Biochemist: The target is a helix-turn-helix protein: MLNRALFKAELVKNGYTFKSMANEIGISERTFSTRVKTGDFGSSEIDIMVDRLHIKDPRPVFFAQLVT

The starting minibinder is: MKESYRRFLKLVEEVAREEGGGDPERERRYLRKLRKHARLFYRIAAYQLSQLPLSPREARRVSRRALRAALRTLVVSSFYDAVEALFRVLKAA

In silico complex, binder last:
């Protein structure tokens, strides 16, 4: 489950928009918006974003249901 | 990181071979699927283990157990189910 608020905060912190991050992971902005809504990013997409956003722990952002 | 990741990739090969049950085509299919997700699984496990007060020997044992469980789940289930399996084992450590 994607934490949308935290994800958007990470984008802003690192100077990304939906369009620019979509370009970075190789999908259209429309597809990116759908992924944000569904929270259903693929593992390769998450891997790229973890690199670009300098995320040390992917759980709070991309797997929020697993945070304890 | 390079040596630990190489050890992890060897584990991927072991799991694909075990789950393939002697069928070269099944083994190749599983290996391809596992390798697709390998880097992210390794990153998640490495970070979570770095937060635990474990000796290097304990960390290797726990990481191998957790990664093996996640890889077996990934062979038969979704990527998200495999991540959940990974965290279940890491929490038990």
């Amino acid at each position: 489950m994607l934490n949308r608020a935290l994800f958007k905060a990470e984008l802003v912190k690192n100077g990304y928009t939906f369009k620019s991050m979509a370009n970075e992971i190789g999908i259209s902005e429309r597809t990116f918006s759908t992924r944000v809504k569904t929270g259903d990013f693929g593992s390769s997409e998450i891997d790229i974003m973890v690199d670009r956003l300098h995320i040390k722990d992917p759980r709070p952002v991309f797997f929020a249901q697993l945070v304890t | 990181m390079k040596e630990s990741y190489r050890r992890f990739l060897k584990l991927v090969e072991e799991v694909a071979r075990e789950e393939g049950g002697g069928d070269p085509e099944r083994e190749r299919r599983y290996l391809r699927k596992l390798r697709k997700h390998a880097r992210l699984f390794y990153r998640i496990a490495a970070y979570q283990l770095s937060q635990l007060p474990l000796s290097p020997r304990e960390a290797r044992r726990v990481s191998r157990r957790a990664l093996r469980a996640a890889l077996r789940t990934l062979v038969v289930s979704s990527f998200y189910d495999a991540v959940e399996a990974l965290f279940r084992v890491l929490k038990a450590a």

Structural biologist: The structures are computed models, so every effect on binding is a prediction, not a measurement.

Biochemist: What happens in the first round, with the binder's tyrosine 42 to tryptophan and valine 83 to isoleucine?

Structural biologist: Expected binding is about the same, so neither mutation is kept. Position 42, on helix 2, makes no steady contact either way. On helix 4, Ile83 trades the target's Phe63 for Leu66, one hydrophobic partner for another.

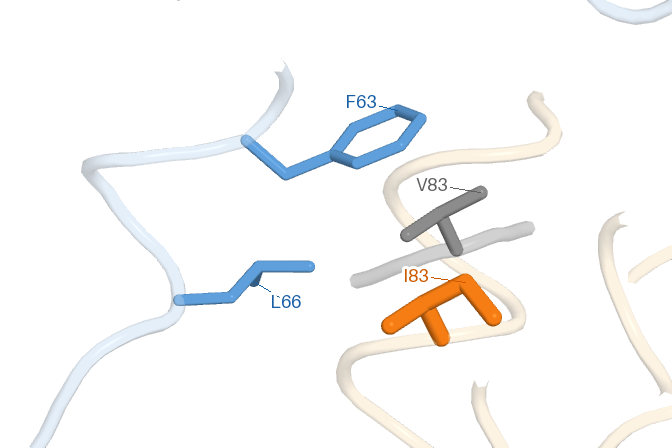
Valine 83 to isoleucine near Phe63 and Leu66, with the old side chain gray, the new one orange and target residues blue. Here and below, any dashes link polar atoms that lie close in one sampled model; the text counts only contacts that most of the models share.

Biochemist: What about leucine 40 to arginine with tyrosine 80 to arginine?

Structural biologist: That is expected to be a much weaker binder, with no reliable docking. Leu40 rested against the target's Ser43 and Ile46, while Tyr80 touched its Phe63 and hydrogen-bonded to the backbone of Gly39 and Phe41. Added charge may suit this partly hydrophobic surface poorly.

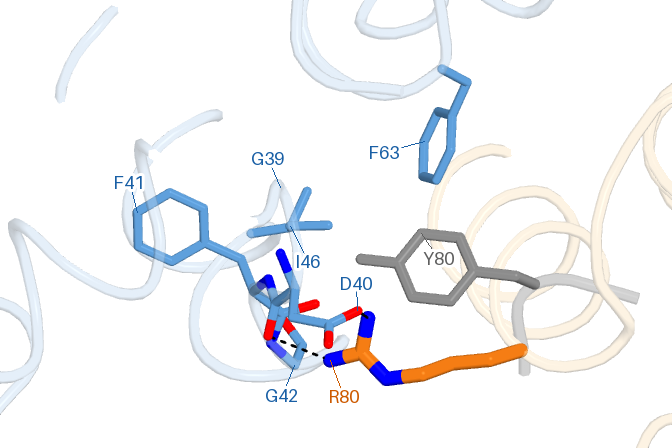
Tyrosine 80 to arginine near the target's Gly39, Phe41 and Phe63.

Biochemist: And tyrosine 80 to arginine with lysine 91 to arginine?

Structural biologist: No real change in binding is predicted, and the starting design stays. Arg80 only grazes the target's Met1, while position 91 leaves its Thr68 and sits near the like-charged Arg59. Arg80 is tolerated here, which points to Arg40 as the previous round's likelier problem.

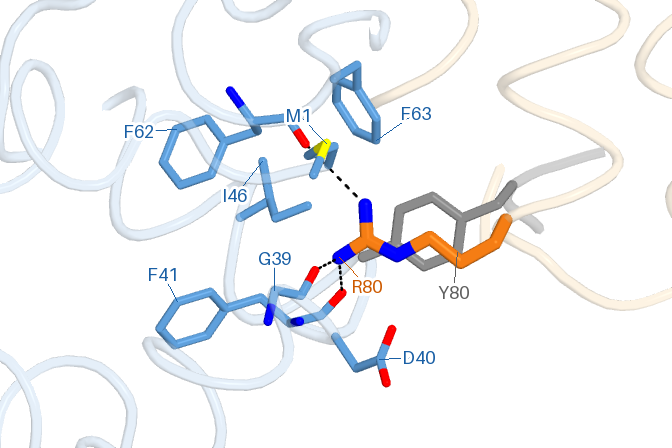
Tyrosine 80 to arginine with the target's Met1, Phe41 and Phe63.

Biochemist: How does tyrosine 47 to phenylalanine fare?

Structural biologist: It is expected to be an equally good binder and is not kept. Either ring lies against the target's Lys56 and Asp57, so the hydroxyl seems dispensable here.

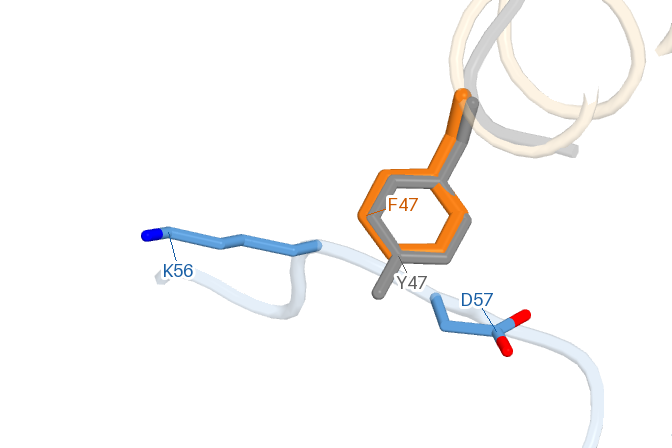
Tyrosine 47 to phenylalanine beside the target's Lys56 and Asp57.

Biochemist: What comes of arginine 39 to lysine with phenylalanine 87 to tryptophan?

Structural biologist: This is expected to be a much stronger binder and becomes the best design so far. Lys39 still touches the target's Asp47, though arginine's salt bridges to Asp47 and Asp51 go. Trp87 keeps the packing against the target's Arg59 and Leu66 and adds a hydrogen bond to Leu66's backbone. The binder's Leu40 also reaches Pro58 and Phe63. Tryptophan's ring NH plausibly helps, but neither mutation is tested alone.

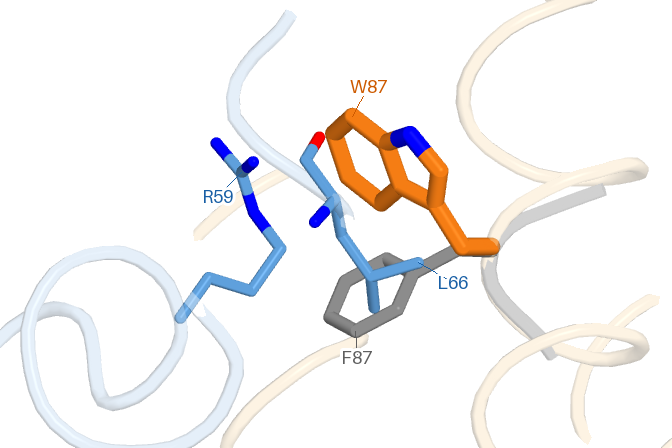
Phenylalanine 87 to tryptophan beside the target's Arg59 and Leu66.

Biochemist: From there, what does arginine 43 to aspartate do?

Structural biologist: Expect a far weaker binder, with no dependable placement. The binder's Arg43 formed salt bridges with the target's Asp47 and Asp51 and leaned on Val50. Aspartate would probably repel those acids.

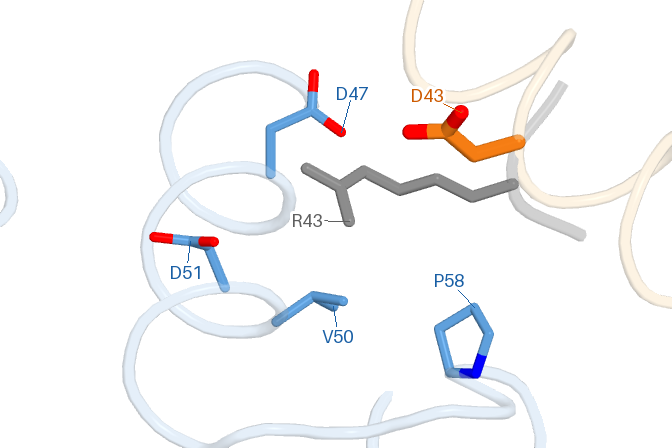
Arginine 43 to aspartate near the target's Asp47, Val50 and Asp51.

Biochemist: And arginine 43 to alanine with tyrosine 47 to phenylalanine?

Structural biologist: Predicted binding is again much weaker, and the docking is uncertain. Phe47 was harmless earlier, so suspicion falls on Ala43, which cannot form salt bridges.

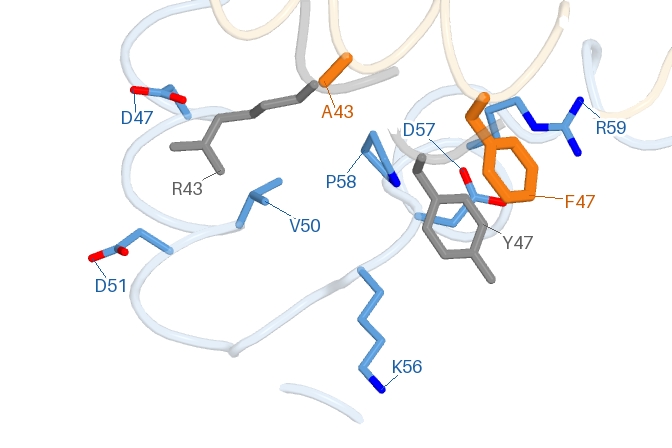
Arginine 43 to alanine and tyrosine 47 to phenylalanine near the target's Asp47, Asp51, Lys56 and Asp57.

Biochemist: How about leucine 40 to phenylalanine with isoleucine 44 to valine?

Structural biologist: The pair is expected to make a much weaker binder. Phe40 keeps leucine's partners and adds the target's Asp47, but the shorter Val44 holds only Pro58, losing Arg59 and Phe63. Trp87's hydrogen bond also goes. Moving bulk around may spoil the fit, though either mutation could be responsible.

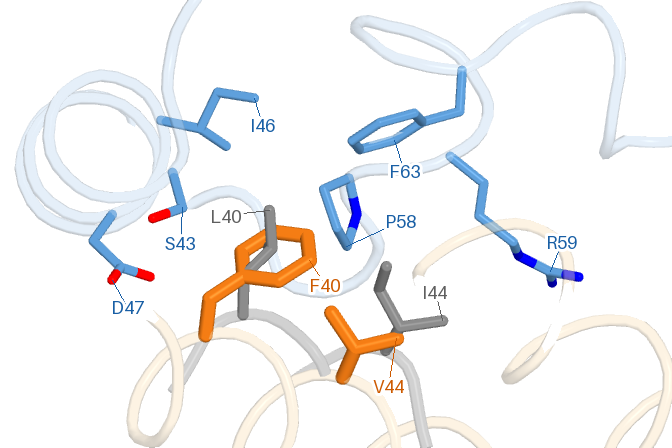
Leucine 40 to phenylalanine and isoleucine 44 to valine near the target's Ile46, Pro58 and Phe63.

Biochemist: What about arginine 43 to asparagine?

Structural biologist: A far weaker binder is expected, with no convincing docked position. Asparagine is polar but short and neutral, so arginine's positive charge and reach seem to be what the target's Asp47 and Asp51 need.

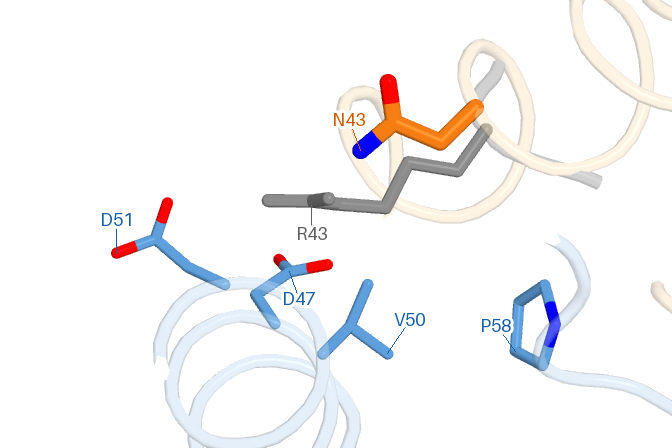
Arginine 43 to asparagine near the target's Asp47 and Asp51.

Biochemist: And lysine 36 to glutamate with valine 83 to phenylalanine?

Structural biologist: Together they are expected to give a much weaker binder. Glu36, on helix 2, retains the backbone hydrogen bond to the target's Ser43. Phe83 spreads from Phe63 to Arg59 and Leu66, but Trp87 loses its packing on Leu66 and Tyr80 its bond to Phe41. The ring may crowd its neighbors, or the added acid may suit this acidic face poorly.

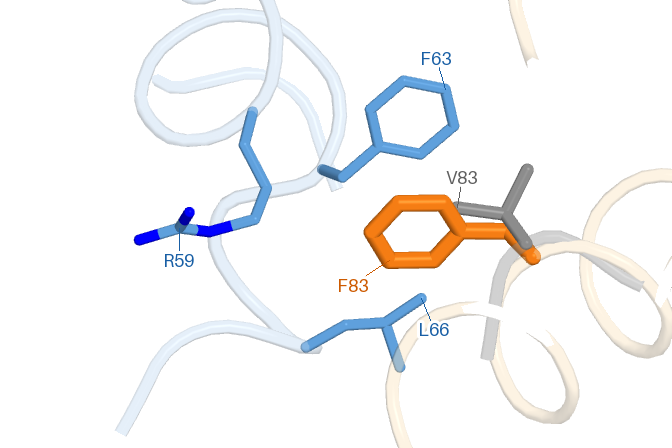
Valine 83 to phenylalanine with the target's Arg59, Phe63 and Leu66.

Biochemist: What does lysine 36 to tyrosine do alone?

Structural biologist: It too is expected to be a much weaker binder. The backbone hydrogen bond to the target's Ser43 disappears, and the ring only brushes Ser43 and Ser44. Both replacements at 36 remove a positive charge, which may matter near the target's acids.

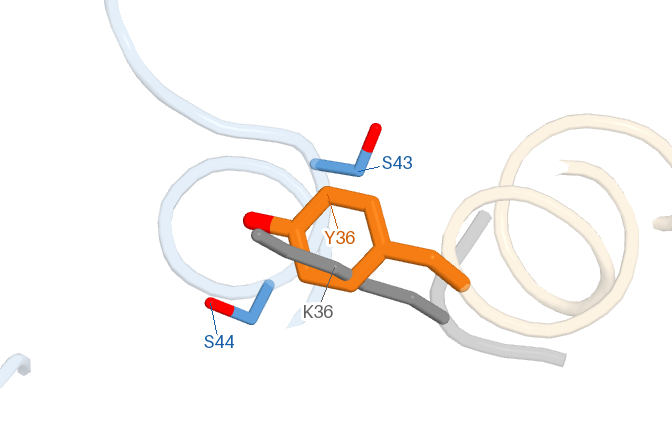
Lysine 36 to tyrosine beside the target's Ser43 and Ser44.

Biochemist: What follows from leucine 40 to asparagine with tyrosine 80 to alanine?

Structural biologist: The expected result is a far weaker binder that finds no clear placement. Asparagine is a polar substitute against the target's Ile46, Pro58 and Phe63, and alanine lacks tyrosine's ring and hydroxyl. Either loss could contribute.

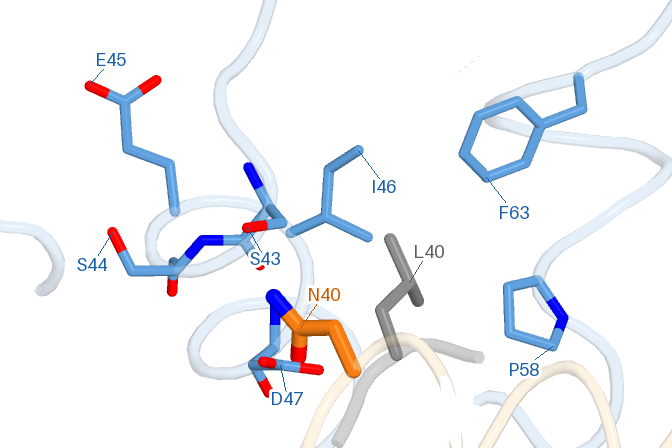
Leucine 40 to asparagine, overlaid on the earlier design's pose, near the target's Ile46, Pro58 and Phe63.

Biochemist: And leucine 40 to glycine with arginine 43 to phenylalanine?

Structural biologist: Much weaker binding is predicted, again without trustworthy docking. Glycine removes the hydrophobic side chain and may loosen helix 2, while phenylalanine offers the target's aspartates no charge.

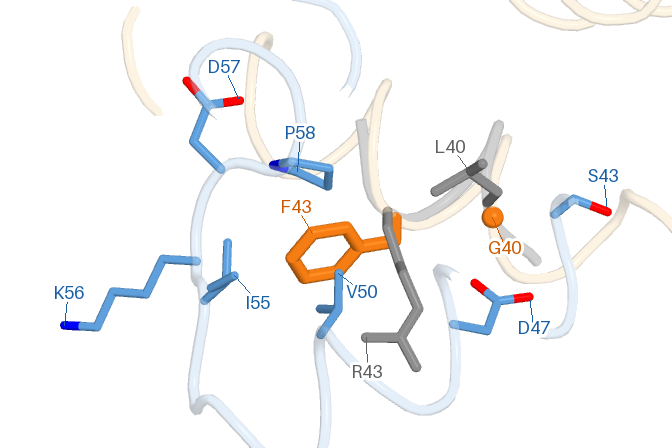
Leucine 40 to glycine and arginine 43 to phenylalanine, overlaid on the earlier design's pose, near the target's Ser43, Asp47 and Val50.

Biochemist: How do tyrosine 47 to glutamate and valine 83 to leucine fare?

Structural biologist: They are expected to yield a far weaker binder, whose position is unresolved. Glu47 would replace a ring with negative charge beside the target's Asp57, and leucine may fit Phe63 differently from valine. Their effects cannot be separated.

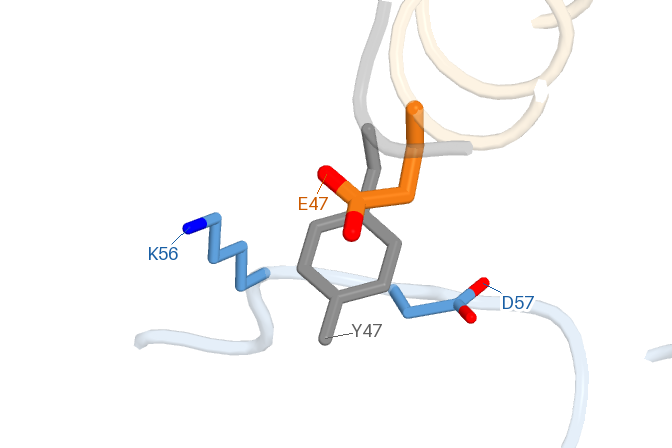
Tyrosine 47 to glutamate beside the target's Lys56 and Asp57.

Biochemist: What about tyrosine 5 to phenylalanine?

Structural biologist: That is expected to be a much stronger binder, and it is now the best design so far. Neither residue, on helix 1, steadily touches the target. Elsewhere, the binder's His37 regains a hydrogen bond to Ser43, Leu40 gains a backbone bond to Asp47, and Glu84 meets Leu66 again. The effect seems indirect, perhaps through the binder's own packing.

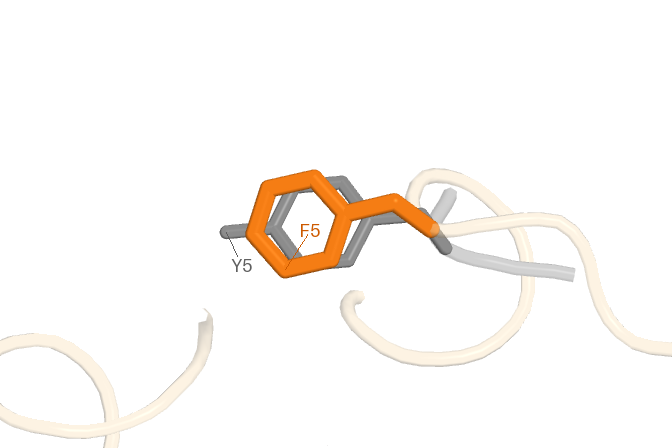
Tyrosine 5 to phenylalanine, with no target residue close enough to draw.

Biochemist: And on that design, lysine 10 to arginine?

Structural biologist: It is expected to be a much weaker binder. This helix 1 position has no steady target contact before or after, yet Leu40 loses its bond to the target's Asp47 and Tyr80 its contact with Asp40. The contacts don't explain why.

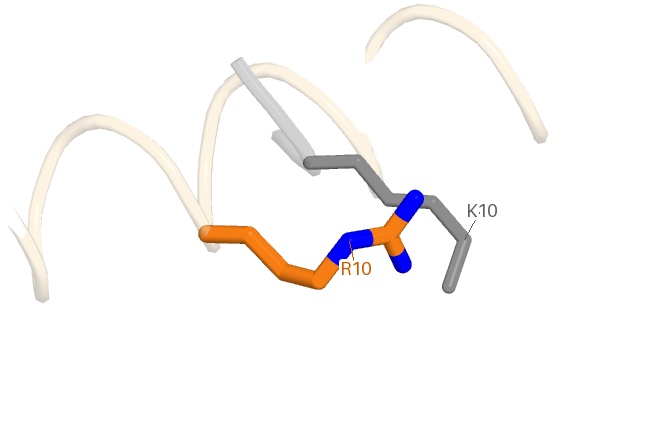
Lysine 10 to arginine, with no target residue close enough to draw.

Biochemist: What about tyrosine 47 to phenylalanine with phenylalanine 79 to methionine?

Structural biologist: Expect a much weaker binder. Phe47 still meets the target's Lys56 and Asp57, and Met79, on helix 4, still meets Ser43 and Phe63. However, Lys39 loses a salt bridge it had regained with Asp51, and Leu40 and Tyr80 lose the same contacts as in the previous round. Flexible methionine may brace the interface less well than a ring, though Phe47 was only shown harmless in the starting design.

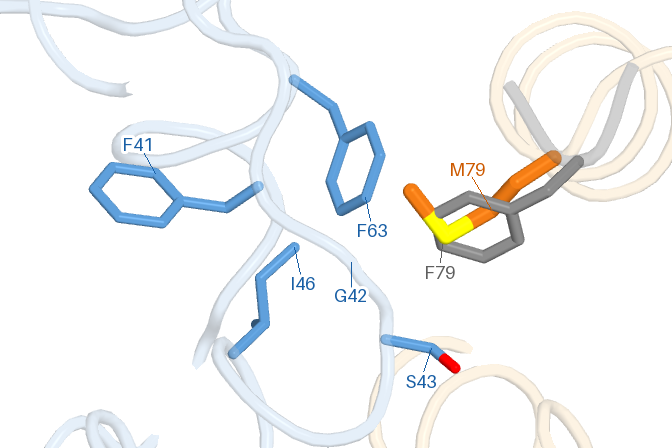
Phenylalanine 79 to methionine near the target's Ser43, Ile46 and Phe63.

Biochemist: Which design is best overall?

Structural biologist: The one combining arginine 39 to lysine, phenylalanine 87 to tryptophan and tyrosine 5 to phenylalanine. It is expected to be a much stronger binder than the start, and its interface is confidently modeled. Its sequence is: MKESFRRFLKLVEEVAREEGGGDPERERRYLRKLRKHAKLFYRIAAYQLSQLPLSPREARRVSRRALRAALRTLVVSSFYDAVEALWRVLKAA

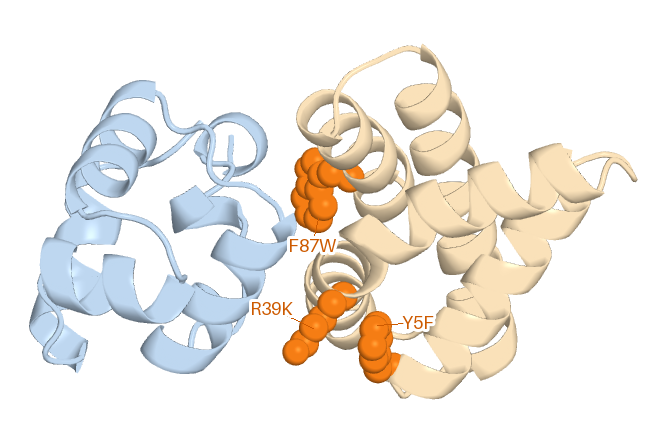
The final complex, with the target pale blue, the binder pale orange and side chains differing from the start as orange spheres.

Biochemist: So what does this target want from a binder?

Structural biologist: The predictions favor positive charge on helix 2, above all Arg43 facing the target's Asp47 and Asp51, with lysines at 36 and 39. They favor hydrophobic Leu40, Ile44, Phe79 and Val83 over the target's patch of Ile46, Pro58 and Phe63, and a ring at 47 beside its Lys56 and Asp57. The binder's Trp87 and Tyr80 combine packing with hydrogen bonds to the target's backbone, though 80 can tolerate change. Away from the interface, Phe5 and Lys10 are preferred.

They argue against removing Arg43's charge or putting tyrosine at 36 and, less certainly because those mutations came in pairs, against polar residues or glycine at 40 and bulky rings at 40 or 83.